A tyrosine on a helix of bacterial large ribosomal subunit protein bL17 marks this binding site, with leucines nearby and several lysines and arginines around them. The binder is an antibody Fv. Every structure and every effect on binding described here is computed, not measured.

Target sequence: MRHQKKKVTLDRKKAPREALLKNLTASVILYEKVKTTRAKAKAVQPLVEKMITLGKKGTLTARRELLSFLPTENPVKKIMEDLGKRYAGRTGGYTRIIKLGTRQGDAAEMVTIELV

Starting Fv: VH: EVQLVQSGAEVKKPGESLKISCKGSGYDFADYIIGWVRQMPGKGLEWMGIINALADVDRYSPSFQGQVTISADKSITTAYLQWSSLKASDTAMYYCARSDLDSILDYWGQGTLVTVSS VL: DIVMTQTPLSSPVTLGQPASISCRSSQSLVKKFGTRNLSWLQQRPGQPPRLLIYDASKRASGVPDRFSGSGAGTDFTLKISRVEAEDVGVYYCMQNLQYPLTFGGGTKVEIK

Antibody residues carry H: or L: for the heavy or light chain, target residues have no prefix, and numbering is sequential along each chain. At the start, CDR-H2 covers that tyrosine, Y31, along with L20, L24 and the strand at V34 and K35. CDR-H3 lies against T72 to N74, while CDR-L1 reaches R63, E73, K77, M80 and E81. Each design is compared with the template, the best sequence so far.

H:D102R, in CDR-H3, comes out far behind in the prediction. The aspartate hydrogen-bonds to T72 and to the backbone of E73 and N74, where a helix begins. With arginine, the antibody has no reliable placement on the target. A short carboxylate suits the exposed backbone NH groups at the start of a helix, and a long cation probably cannot take its place.

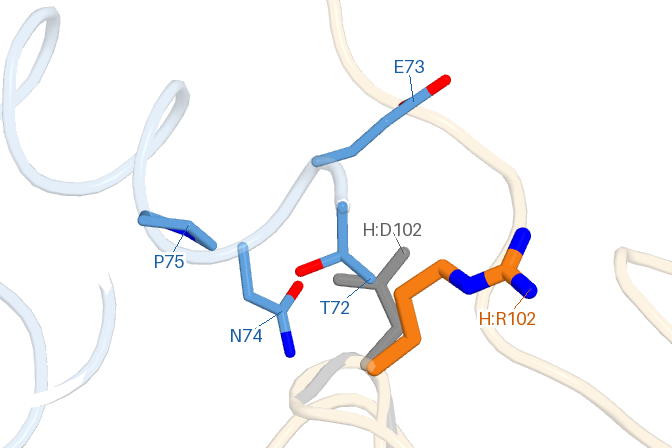
H:D102R laid onto the template's pose, with the old side chain gray, the new one orange, and target residues T72, E73, N74 and P75 blue. Here and below, any dashes link polar atoms that lie close in one sampled model; a bond that most other predictions lack is treated as absent in the text.

With L:T35A, in CDR-L1, predicted affinity is much lower. The threonine rests against E73 and hydrogen-bonds to K77, whereas the alanine variant yields no trustworthy model of the complex. Losing the hydroxyl and some bulk beside these charged residues is a plausible cause.

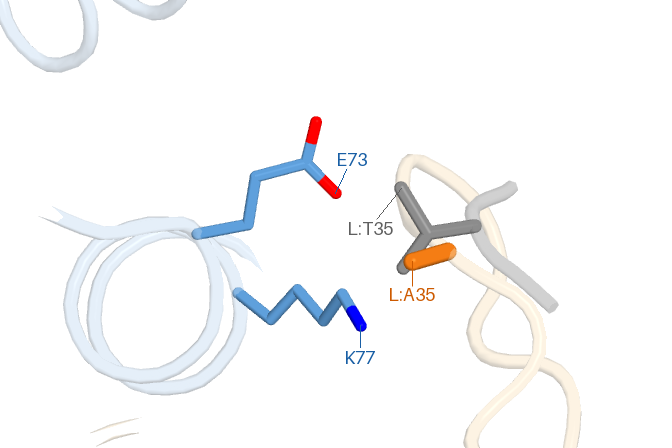
L:T35A beside target residues E73 and K77.

H:R59N, in CDR-H2, falls far behind the template in the prediction. The arginine only grazes Y31, and the binding geometry with asparagine is uncertain. So faint a contact does not explain so large a loss.

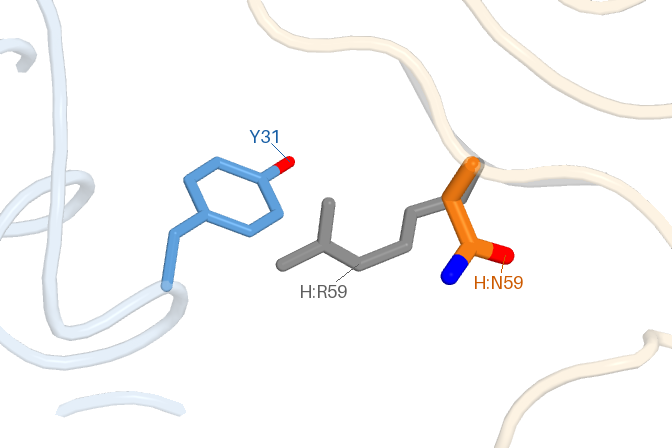
H:R59N laid onto the template's pose, near target residue Y31.

Predicted affinity is much lower for H:D100G, in CDR-H3. The aspartate sits against T72, and the glycine variant cannot be positioned with confidence. Glycine removes the side chain and frees the backbone, so the loop may lose both a contact and its shape.

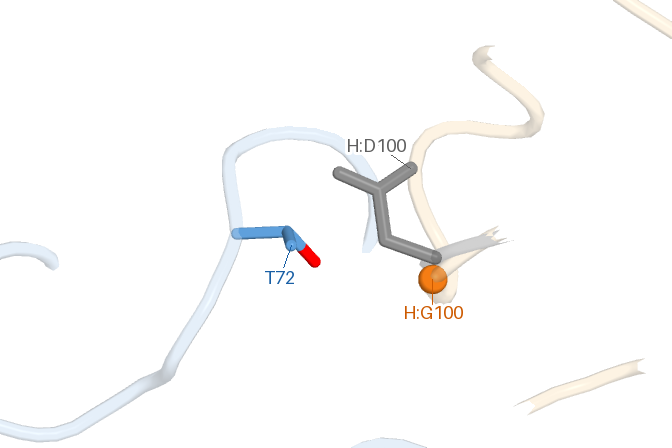
H:D100G superimposed on the template's pose, with target residue T72.

H:D102Q also leaves predicted affinity far lower. The aspartate's hydrogen bonds to T72, E73 and N74 give way to a complex too uncertain to read. Glutamine can accept hydrogen bonds, but it is longer and neutral. Taken with the arginine result, this suggests that the site needs aspartate's charge, its short reach, or both.

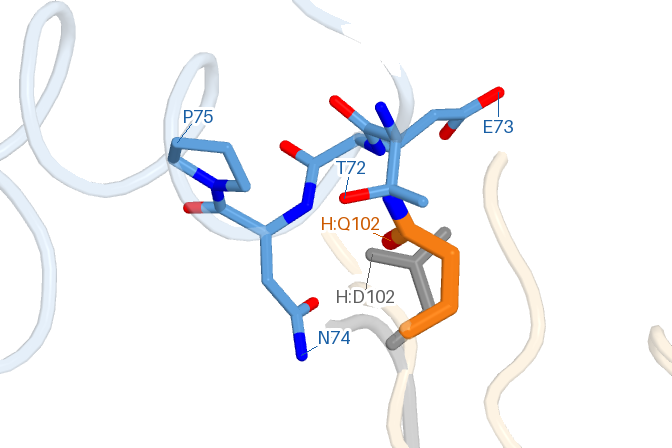
H:D102Q laid onto the template's pose, beside target residues T72 to P75.

L:K31S, in CDR-L1, comes out ahead in the prediction. The lysine lies against K77, and the serine keeps that contact. The likely benefit is that a small neutral side chain avoids holding one positive charge next to another. L:K31S is carried forward in the template.

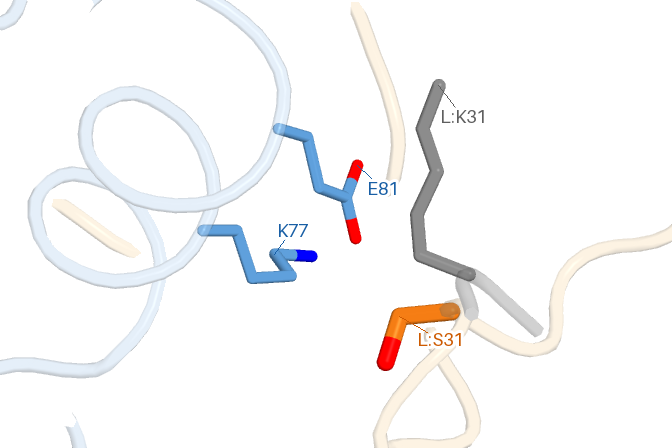
L:K31S with target residues K77 and E81.

For H:D56Y, in CDR-H2, predicted affinity is higher. In the template, the aspartate touches K35 and forms a salt bridge with it. Tyrosine gives up the bridge, stays against K35 and extends to M110. A salt bridge does not always repay the cost of stripping water from a carboxylate, and a side chain with more nonpolar surface may sit better along the lysine's stem. The template now holds L:K31S + H:D56Y.

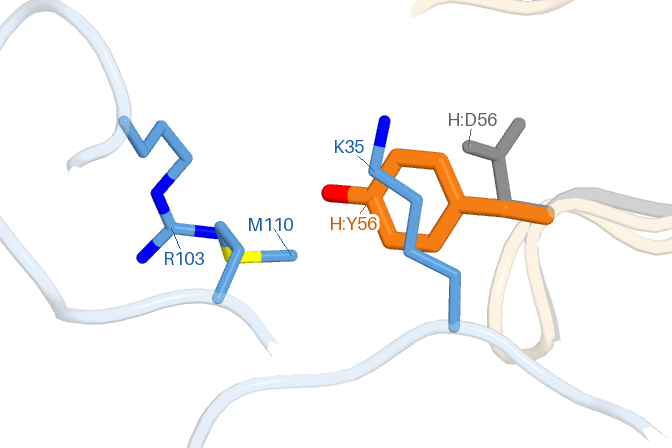
H:D56Y among target residues K35, R103 and M110.

H:D100T lands far behind in the prediction. The aspartate's contact with T72 disappears, and threonine finds no lasting contact of its own. H:D102 regains its hydrogen bond to T72, which comes and goes between models, but that does not rescue the design. Since both glycine and threonine fare badly, the aspartate itself probably helps seat CDR-H3 against T72.

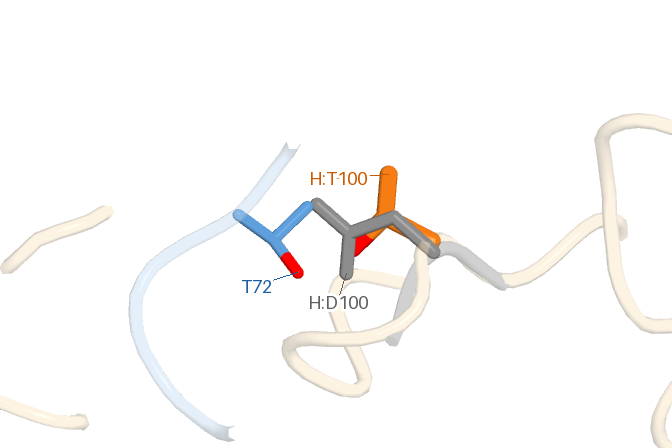
H:D100T next to target residue T72.

H:Y56L leaves predicted affinity about level. Leucine keeps the tyrosine's contact with K35 but does not reach M110. Neither the ring nor the M110 contact appears essential, so the earlier gain may owe more to replacing aspartate. The template keeps tyrosine.

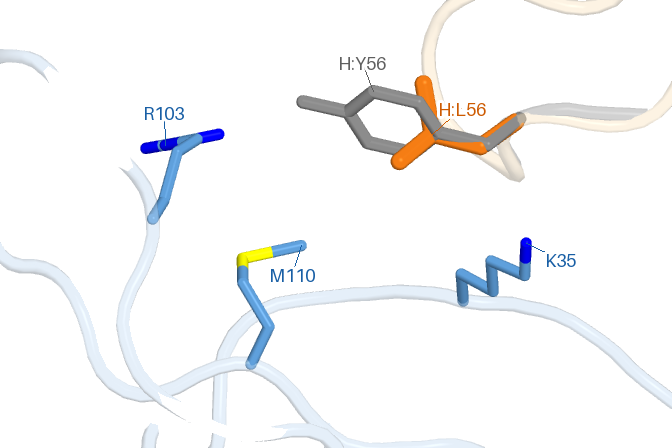
H:Y56L with target residues K35, R103 and M110.

The prediction puts H:V57K, in CDR-H2, far behind. Valine and lysine both lie against Y31, and the variant even adds hydrogen bonds from H:D102 to T72 and from L:S31 to E73. The contacts therefore do not account for the drop. One possibility is that a flexible, charged side chain is costly where a compact nonpolar one covers the ring.

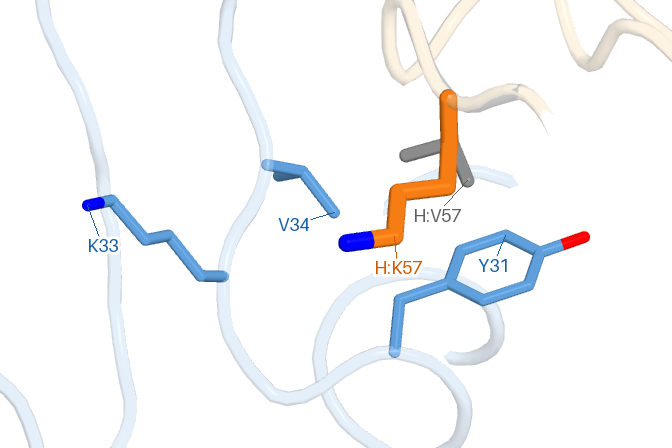
H:V57K near target residues Y31, K33 and V34.

With H:D31L, in CDR-H1, predicted affinity is much higher. The aspartate touches only N23, to which it hydrogen-bonds. Leucine spreads across A19, L20 and N23, and bonds to N23 through its backbone. Elsewhere, H:D102 recovers its bond to T72 and L:T35 settles against E73, while L:F33 loses touch with E81. The gain most likely comes from covering a nonpolar stretch of helix while keeping a polar link to N23. H:D31L joins the template.

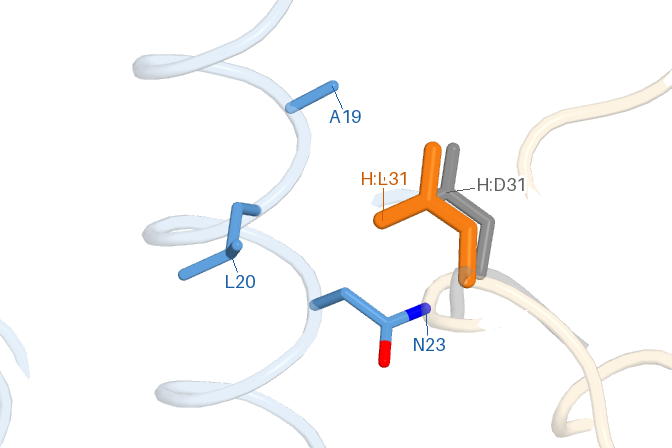
H:D31L beside target residues A19, L20 and N23.

L:F33Y, in CDR-L1, roughly ties with the template in the prediction. Either ring rests on R63 and M80, and the added hydroxyl picks up no hydrogen bond to the target. The shared aromatic surface seems to do the work, and phenylalanine stays.

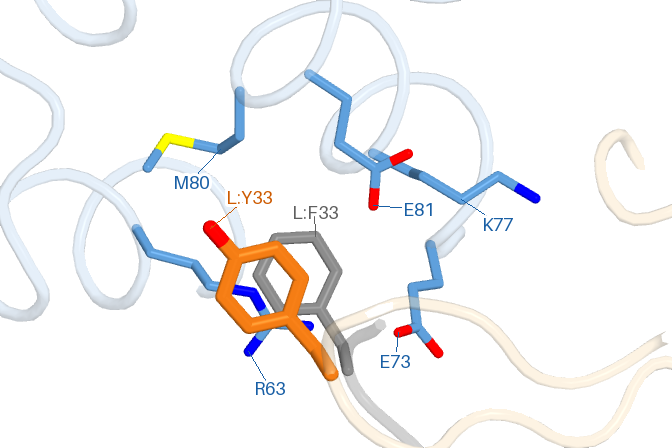
L:F33Y among target residues R63, E73, K77, M80 and E81.

Predicted affinity is essentially unchanged by H:Y56R. In the current template, tyrosine contacts K35 and M110 and also hydrogen-bonds to R103. Arginine keeps the packing but trades that bond for a positive charge close to R103. Meanwhile, the like-charge approach of framework residue H:K74 to R103 disappears, and L:F33 touches E81 again. These shifts may offset one another, and the template retains tyrosine.

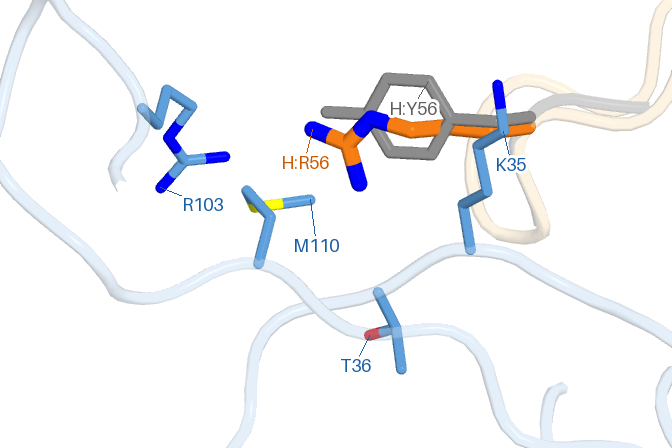
H:Y56R with target residues K35, T36, R103 and M110.

H:L101W, in CDR-H3, comes out far behind in the prediction. Leucine fits against L30 and T72, with a backbone hydrogen bond to N74. Tryptophan keeps these contacts, reaches S27 and Y31, and both touches and hydrogen-bonds to N23. However, H:L31 loses its backbone bond to N23, and H:D102 no longer lies snugly against E73 and N74. The bulky ring seems to gain its contacts by disturbing more valuable ones, so leucine remains.

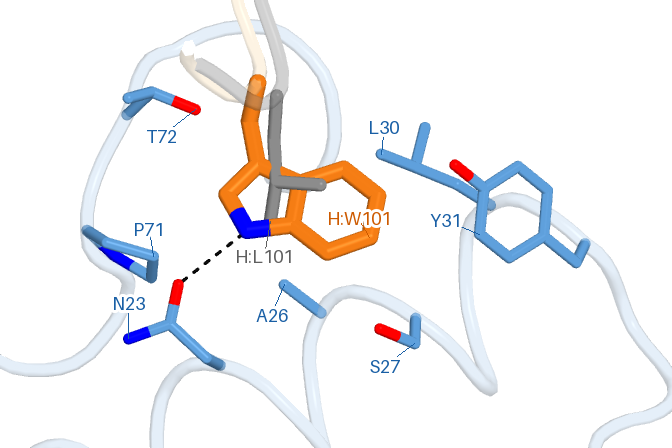
H:L101W among target residues including N23, S27, L30, Y31 and T72.

The best design of the series is L:K31S + H:D56Y + H:D31L. Its predicted affinity is much higher than that of the starting Fv, and its interface is modelled with confidence.

Final Fv: VH: EVQLVQSGAEVKKPGESLKISCKGSGYDFALYIIGWVRQMPGKGLEWMGIINALAYVDRYSPSFQGQVTISADKSITTAYLQWSSLKASDTAMYYCARSDLDSILDYWGQGTLVTVSS VL: DIVMTQTPLSSPVTLGQPASISCRSSQSLVSKFGTRNLSWLQQRPGQPPRLLIYDASKRASGVPDRFSGSGAGTDFTLKISRVEAEDVGVYYCMQNLQYPLTFGGGTKVEIK

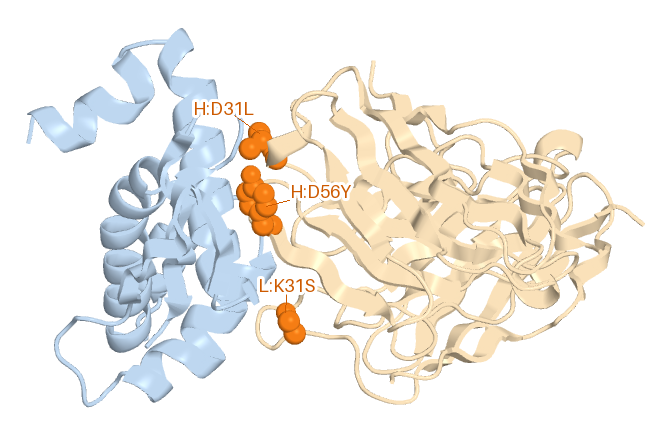
The whole final complex, with the target pale blue, the antibody pale orange, and the side chains of L:K31S + H:D56Y + H:D31L as orange spheres.

Against this target, the predictions favor nonpolar cover for the helix running from A19 to Y31. Leucine at H:31 lies over A19 and L20, and valine at H:57 meets Y31; the charged alternatives tried at these positions fare much worse. H:L54, H:N52 and H:A55, whose backbone pairs with that of K35, complete this part of the modelled interface, though no edit tests them. Nearby, H:56 accepts tyrosine, leucine or arginine against K35, with aspartate less favored. H:R59 is worth keeping, for reasons its contacts do not reveal.

Around T72 to N74, the predictions favor a close fit: aspartate at H:100, leucine at H:101 and aspartate at H:102, which engages the backbone at the start of the helix. On the light chain, they favor threonine at L:35, serine at L:31, and either phenylalanine or tyrosine at L:33 over R63 and M80. They disfavor replacing either of those CDR-H3 aspartates, trimming L:35 to alanine, placing lysine against K77, and enlarging H:101 to tryptophan, even though it touches more of the target.